# Fitting a nanobody to a bacterial cyclophilin-like fold

The site on this bacterial cyclophilin-like fold protein posed a mixed chemical problem. Its strands offered methionine, leucine and aromatic rings, while the neighbouring loops carried both positive and negative charges. A binder had to cover the nonpolar surface while accommodating the polar groups around it. Every structure and binding outcome described here was computed, not measured.

Target sequence: MKIKITAGGRTLTATLEDNPTSRALMEKLPLTLPMMDLYGREMCYHFAEPLPTGMLTSKGYAVGDLAYWPPRHSLVILYRQNGEHFERQHMGHIDSGVGLFEGIGDTEVLFETAE

Starting nanobody sequence: QVQLVESGGGVVQAGGSLRLSCAASGSNFEIYESAWYRQAPGNVRRLVAAINTESGVPNYEDSVRGRFTISRDNAENTVSLQMNSLKPEDTAIYYCNVVTFDPAYYTFERSWGQGTQVTVSS

Structure prediction before any mutation:
Amino acid sequence: MKIKITAGGRTLTATLEDNPTSRALMEKLPLTLPMMDLYGREMCYHFAEPLPTGMLTSKGYAVGDLAYWPPRHSLVILYRQNGEHFERQHMGHIDSGVGLFEGIGDTEVLFETAE
Amino acid sequence: QVQLVESGGGVVQAGGSLRLSCAASGSNFEIYESAWYRQAPGNVRRLVAAINTESGVPNYEDSVRGRFTISRDNAENTVSLQMNSLKPEDTAIYYCNVVTFDPAYYTFERSWGQGTQVTVSS
């Protein structure tokens, strides 16, 4: 599954894995989300209601990963490595250009289906 | 709702040290993230260091890694920044920042301190 992510006037593409969380997100698109820039590491949005999850992982993440953190219903874009391991639903990966989020601050992020 | 009070800024010679402190007060909040930002003259406010309240995992801007240490006292709701080996380019207004979670309304808010000046002279 492919999506587009637009922030700061720039559009990135991401590839989502087929799992319950990614499917739930796809059904909600298009979304404009007010995302917080947290820890100097991630863009984060907290859904009011939880998304369904499949297999969670505590393995290390890669820069560019999209994930869902269940305890706060959080959709996260992991744009910087800080060595933290945390239990999450891996959703997919931004193909390139995730560095645009470094220093961007709290901002609106548009999520759309690709094609 | 959350009030932040910074202290510890001042003037110091290059190679010196300062410790910034920030106390959070208010009601009905949980601190989710604590951070220090800085703004040099003519520049935008940029992250210096952040710490996750639950995990205690810190993150640092590359230029301060190994010289600055962020720490948090959860009992006192205080975040500190130990700044060692200071350089003239560290001169800036330093801002305390927190992200709070209000469990009653399921809301997240970012709050800023007033800022404290750090000046590093050669």
């Amino acid at each position: 599954m492919k999506i587009k992510i637009t922030a700061g006037g720039r559009t990135l593409t991401a590839t989502l894995e087929d799992n319950p969380t990614s499917r739930a997100l796809m059904e909600k698109l298009p979304l404009t989300l007010p995302m917080m820039d947290l820890y100097g590491r991630e863009m984060c949005y907290h859904f009011a209601e939880p998304l369904p999850t499949g297999m969670l992982t505590s393995k290390g993440y890669a820069v560019g990963d999209l994930a869902y953190w269940p305890p706060r219903h959080s959709l996260v874009i992991l744009y910087r490595q800080n060595g933290e391991h945390f239990e999450r639903q891996h959703m997919g990966h931004i193909d390139s250009g995730v560095g645009l989020f470094e220093g961007i601050g709290d901002t609106e992020v548009l999520f759309e289906t690709a094609e | 709702q959350v009030q932040l009070v910074e202290s510890g800024g001042g003037v110091v010679q290059a190679g010196g040290s300062l410790r910034l402190s920030c106390a959070a007060s208010g009601s009905n909040f949980e601190i989710y993230e604590s951070a220090w930002y800085r703004q040099a003259p003519g520049n935008v406010r940029r992250l210096v260091a952040a710490i996750n309240t639950e995990s205690g995992v810190p993150n640092y801007e590359d230029s301060v890694r190994g010289r600055f240490t962020i720490s948090r006292d959860n009992a006192e709701n205080t975040v500190s920044l130990q700044m060692n080996s200071l350089k003239p380019e560290d001169t800036a207004i330093y801002y305390c920042n927190v992200v709070t979670f209000d469990p009653a309304y399921y809301t997240f808010e970012r709050s800023w301190g007033q800022g404290t000046q750090v000046t590093v002279s050669s």

Numbering runs sequentially along each chain and follows no antibody scheme. All mutations were in the binder, and target residues are labelled as such. Each variant was built on and compared with the best design up to that point, called the template.

## 1. S55F/R110Y

Edited by S55F/R110Y, the binder was predicted to bind far less strongly. In the template, CDR3 residue R110 lay against target M36, hydrogen-bonded to the target D37 backbone and formed a salt bridge with target D106. S55 in CDR2 only grazed target E84. The variant could not be placed reliably. Losing the arginine's charge was a plausible cause, though the mutations were not separated.

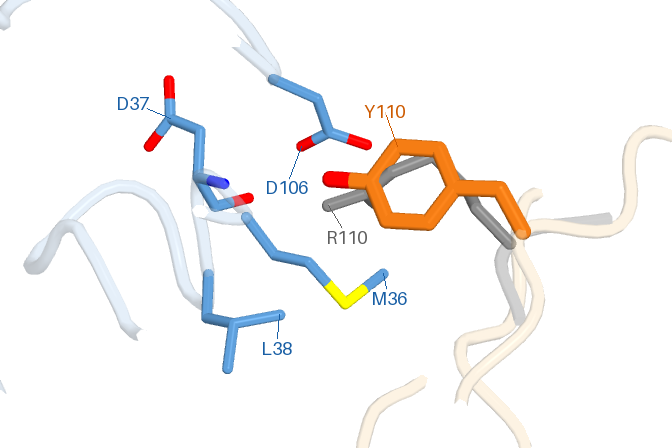
R110Y overlaid on the template's pose near target M36, D37 and D106, with the old side chain gray, the new one orange and target residues blue. In every panel, a dashed line is a polar contact in that particular model; the text counts only contacts that most of the models share.

## 2. E33V/S55N

Once E33V/S55N was introduced, the binder became neither tighter nor weaker in the prediction. V33 in CDR1 still touched target L38 and Y39 but lacked the glutamate's hydrogen bond to the Y39 backbone. N55 gained one to target E84, and binder E54 paired with target R72. Gains and losses may have cancelled, and the template stayed.

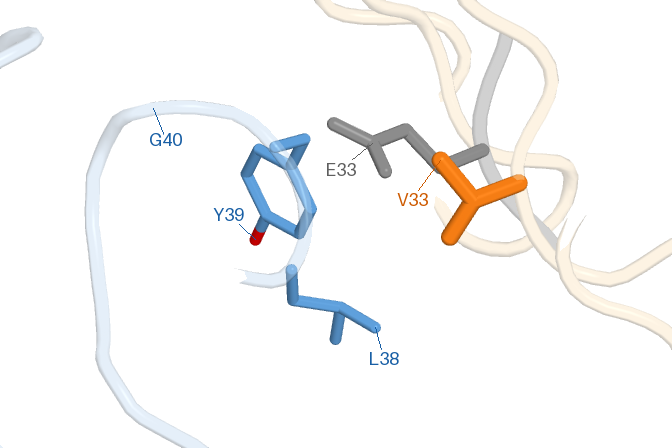
E33V beside target L38, Y39 and G40.

## 3. V57P/F101H

Variant V57P/F101H behaved as a compromised binder in the model and was dropped. P57 in CDR2 kept the valine's contact with target E84. In CDR3, H101 hydrogen-bonded to target R72, where phenylalanine had rested against it. Either the proline's backbone constraint or the more polar ring could have been responsible.

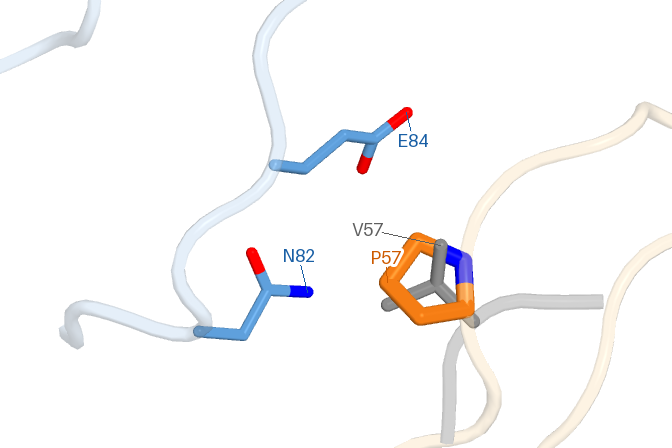
V57P beside target N82 and E84.

## 4. F101V/Y106F

The F101V/Y106F change was predicted to be neutral for binding. V101 hardly reached target R72. F106, also in CDR3, stayed against target R72 and H73 but lost the tyrosine's hydrogen bonds to the R72 backbone and to H73. Those bonds therefore seemed dispensable. Neither mutation was kept at this stage.

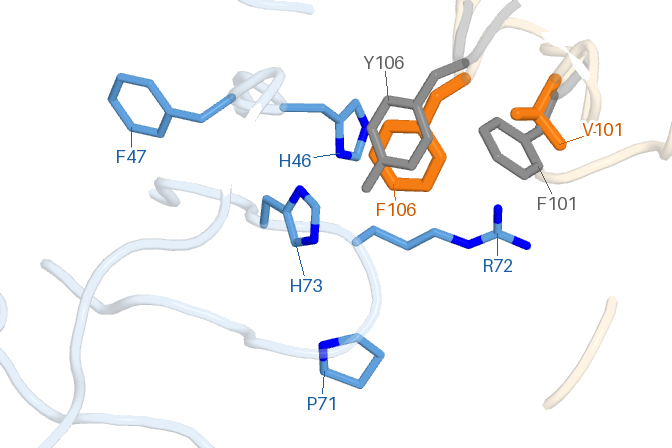
Y106F and F101V near target H46, R72 and H73.

## 5. E33Y/R110Y

The E33Y/R110Y form was expected to grip the target far less tightly and was discarded. No dependable complex emerged. It replaced both the glutamate that contacted target L38 and Y39 and the arginine paired with target D106. Sharing R110Y with variant 1 made that mutation the main suspect.

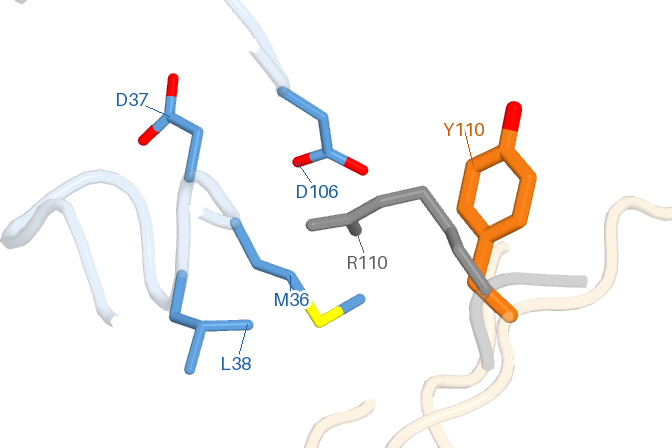
R110Y overlaid on the template's pose near target M36, D37 and D106.

## 6. Y106F

With Y106F alone, the binder was predicted to bind more strongly, and this variant became the template. The ring remained against target R72 and H73, without the hydrogen bonds. A hydroxyl must shed water to enter an interface, and these bonds may not have repaid that cost. By inference, F101V had offset the benefit in variant 4.

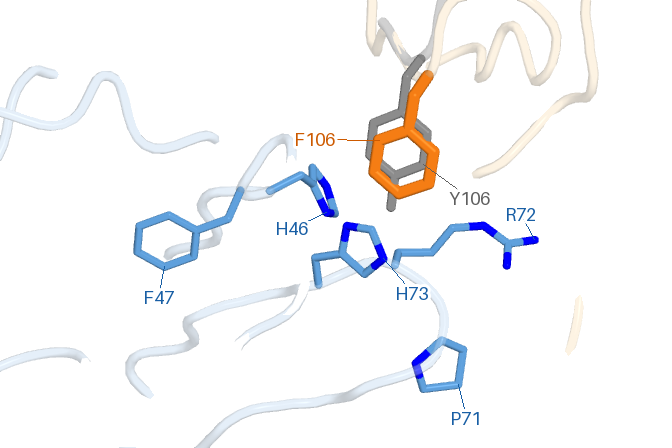
Y106F beside target P71, R72 and H73.

## 7. F101Y/R110F

Once F101Y/R110F was introduced, predicted binding became far weaker, so the template stood. The model found no trustworthy arrangement of the two proteins. Phenylalanine could reproduce neither R110's salt bridge to target D106 nor its hydrogen bond to the target D37 backbone. Any effect of adding a hydroxyl at position 101, beside target R72, was obscured.

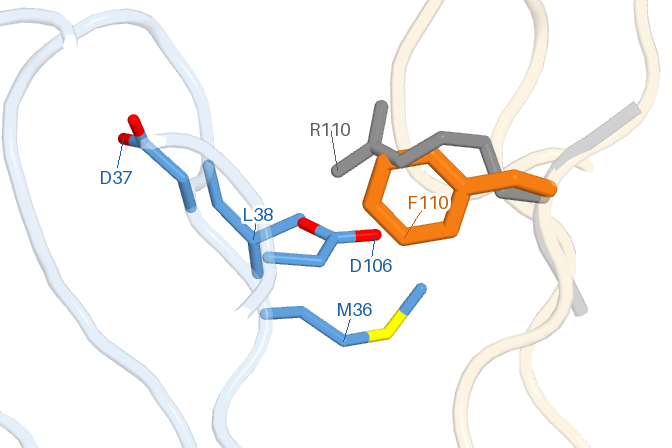
R110F overlaid on the template's pose near target M36, D37 and D106.

## 8. N52S/F106G

Variant N52S/F106G was modelled as a poorer binder and set aside. S52 in CDR2 still touched target Y39, as asparagine had. G106 lost the ring's hold on target R72 and H73, while binder F108 left target R72 and binder Y32 left target W69. The missing ring was the likelier cause, although N52S may have contributed.

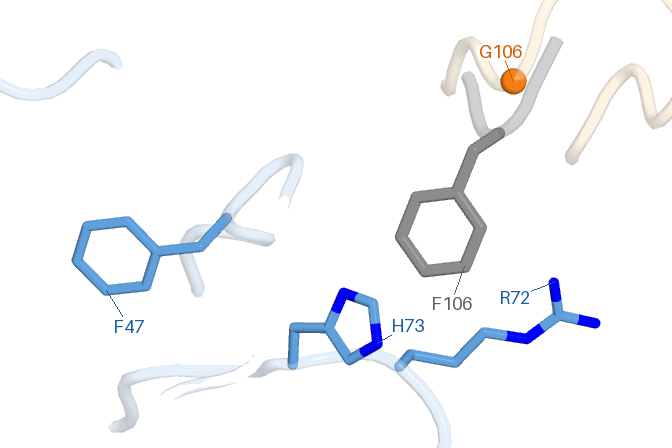
F106G near target F47, R72 and H73.

## 9. N59M/F108H

The N59M/F108H change left computed binding about the same and was not adopted. N59 in CDR2 had hydrogen-bonded to the backbone of target Y39 and G40. Methionine instead lay along those residues and reached target R80 and N82, perhaps compensating with broader contact. H108 in CDR3 preserved the phenylalanine's contacts with target H46 and R72.

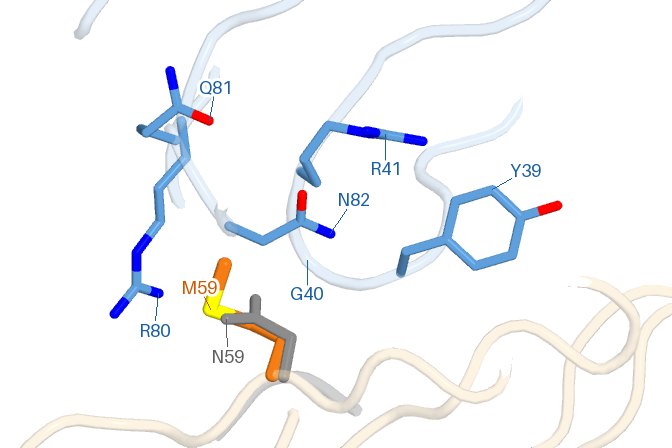
N59M among target Y39, G40, R80 and N82.

## 10. E30R/R110L

The E30R/R110L form was predicted to grip far less tightly and was rejected. Its position on the target was unresolved. E30 in CDR1, salt-bridged to target R72 at the start, only brushed it in this template, but an arginine there might have been repelled. Leucine at 110 offered no polar group for target D37 or D106.

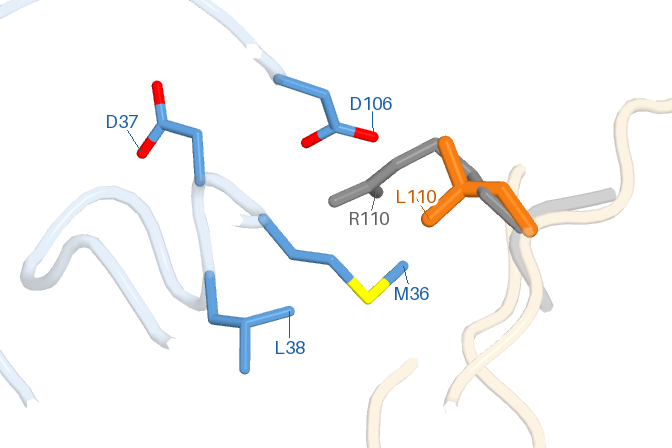
R110L overlaid on the template's pose near target M36, D37 and D106.

## 11. E30W

Edited by E30W, the binder was expected to bind about as strongly as before. The glutamate's marginal contact with target R72 disappeared, and tryptophan found no lasting partner. Position 30 appeared to contribute little, and the template was unchanged.

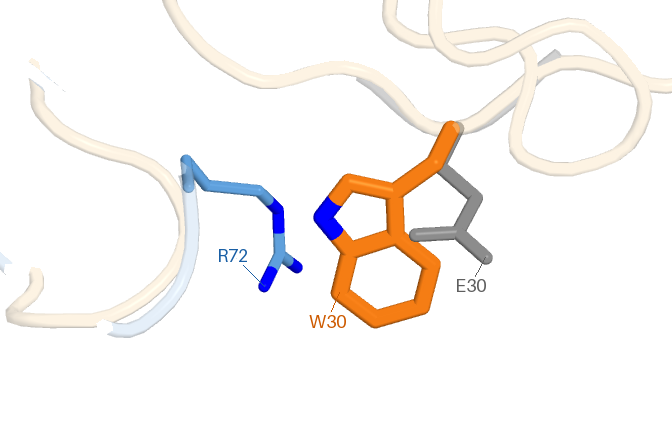
E30W near target R72.

## 12. V99F

Once V99F was introduced, the binder became weaker in the prediction, so valine was retained. This CDR3 residue sat against target M36 and L38, and phenylalanine extended to target H46. Binder Y32, however, lost contact with target L38, H46 and W69. The larger ring apparently crowded its neighbour, and new hydrogen bonds from binder Y32 and N52 to target R72 and E84, respectively, did not compensate.

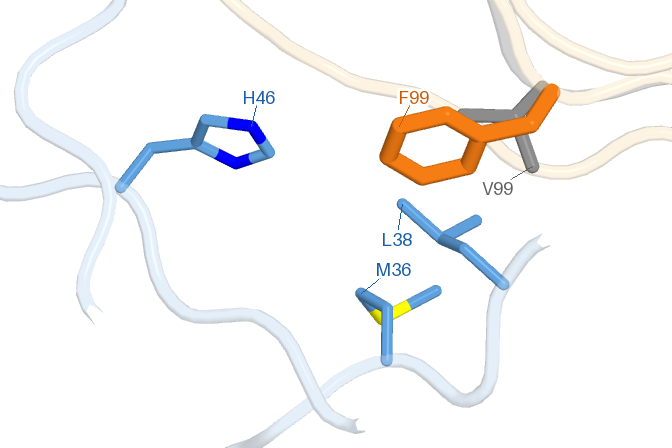
V99F beside target M36, L38 and H46.

## 13. R110H

Variant R110H behaved as a severely compromised binder in the model, with no credible docking, and was discarded. Histidine is shorter than arginine and mostly uncharged at neutral pH, so it probably could not bridge the target D37 backbone and D106. This single mutation showed that replacing R110 could suffice for the collapse seen with tyrosine, phenylalanine and leucine there.

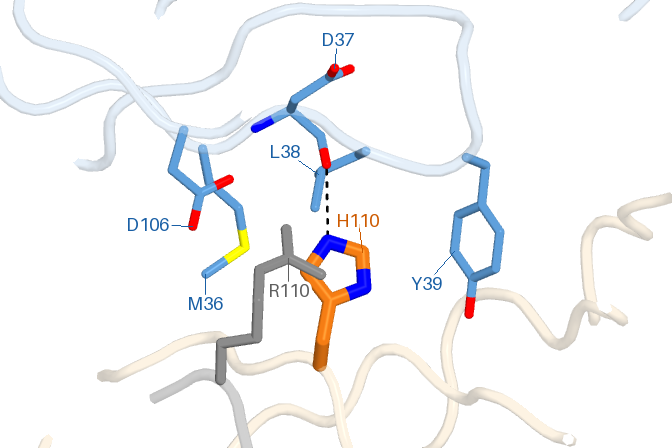
R110H beside target M36, D37 and D106.

## 14. N52D

The N52D change hurt predicted binding and was not kept. Aspartate maintained the contact with target Y39 but put a negative charge near target E84. Since the side chain's shape scarcely changed, repulsion was the simplest explanation.

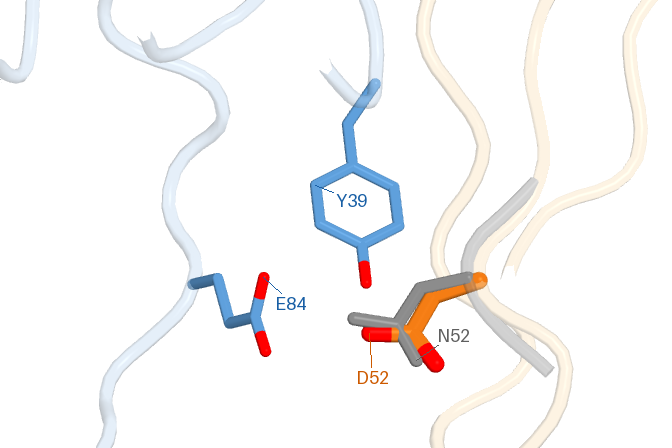
N52D near target Y39 and E84.

## 15. V99I

The V99I form gripped the target less tightly in the model, and the template again stood. Isoleucine touched target M36 and L38 just as valine had, so the contacts did not explain the loss. Together with V99F, it suggested little room for anything larger than valine.

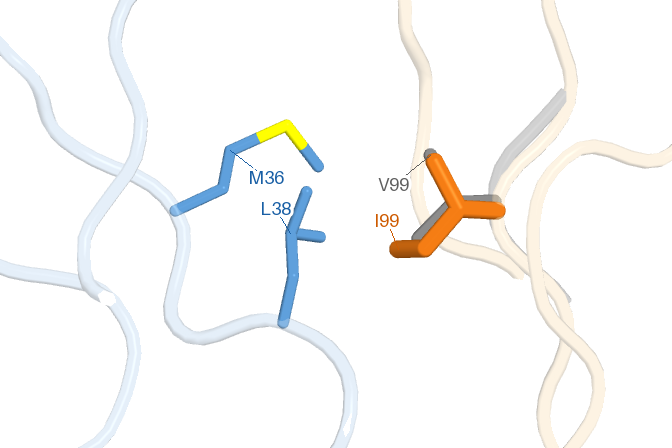
V99I beside target M36 and L38.

## 16. Y32I/F108A

Edited by Y32I/F108A, the binder was predicted to bind far more strongly, and this variant became the template. Y32 in CDR1 had touched target L38, H46, W69 and R72, whereas I32 touched only R72. A108 exchanged the phenylalanine's contacts with target H46 and R72 for one with target M36. Binder F101 now reached target H46, and binder E54 formed a salt bridge with target R72. Removing two bulky rings may have let the loops settle better, but neither mutation could be credited alone.

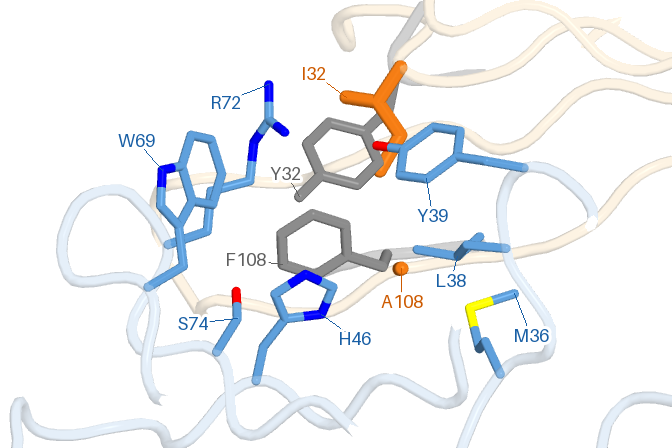
Y32I and F108A near target M36, L38, H46, W69 and R72.

## Final design and the target's preferences

The best design carried Y32I/Y106F/F108A. It had a confidently modelled interface and was predicted to bind far better than the starting nanobody.

Final sequence: QVQLVESGGGVVQAGGSLRLSCAASGSNFEIIESAWYRQAPGNVRRLVAAINTESGVPNYEDSVRGRFTISRDNAENTVSLQMNSLKPEDTAIYYCNVVTFDPAYFTAERSWGQGTQVTVSS

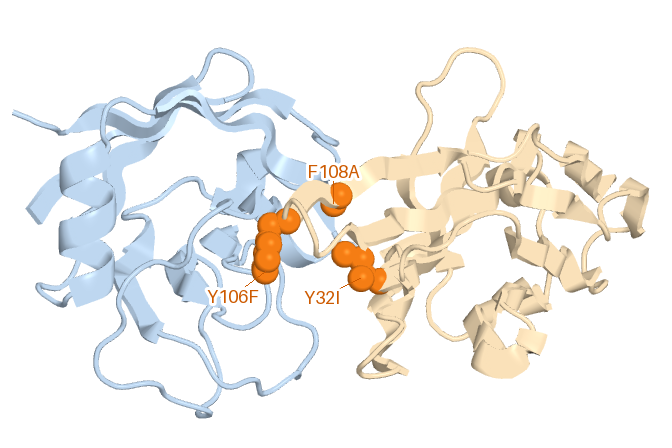
The final complex, with the target pale blue, the binder pale orange and the side chains changed from the start as orange spheres.

Above all, the predictions favored arginine at binder position 110, whose long, charged side chain reached target D106 and the D37 backbone. They preferred valine at 99 against target M36 and L38, and phenylalanine at 106 against target R72 and H73. Phenylalanine also appeared useful at 101, beside target H46 and R72, and the smaller isoleucine and alanine were favored as a pair at 32 and 108.

Binder E33, A50, neutral N52 and N59 surrounded target Y39, while binder E54 and D62 supplied negative partners for target R72 and R80. Those salt bridges were never tested directly. Position 30 tolerated tryptophan, and 33 and 59 accepted nonpolar residues within double mutants.

The predictions argued against replacing R110, enlarging position 99 or placing an acid at 52 near target E84, and less certainly against removing the ring at 106. Overall, they favored well-fitted side chains and matched charges over added bulk or extra hydrogen bonds.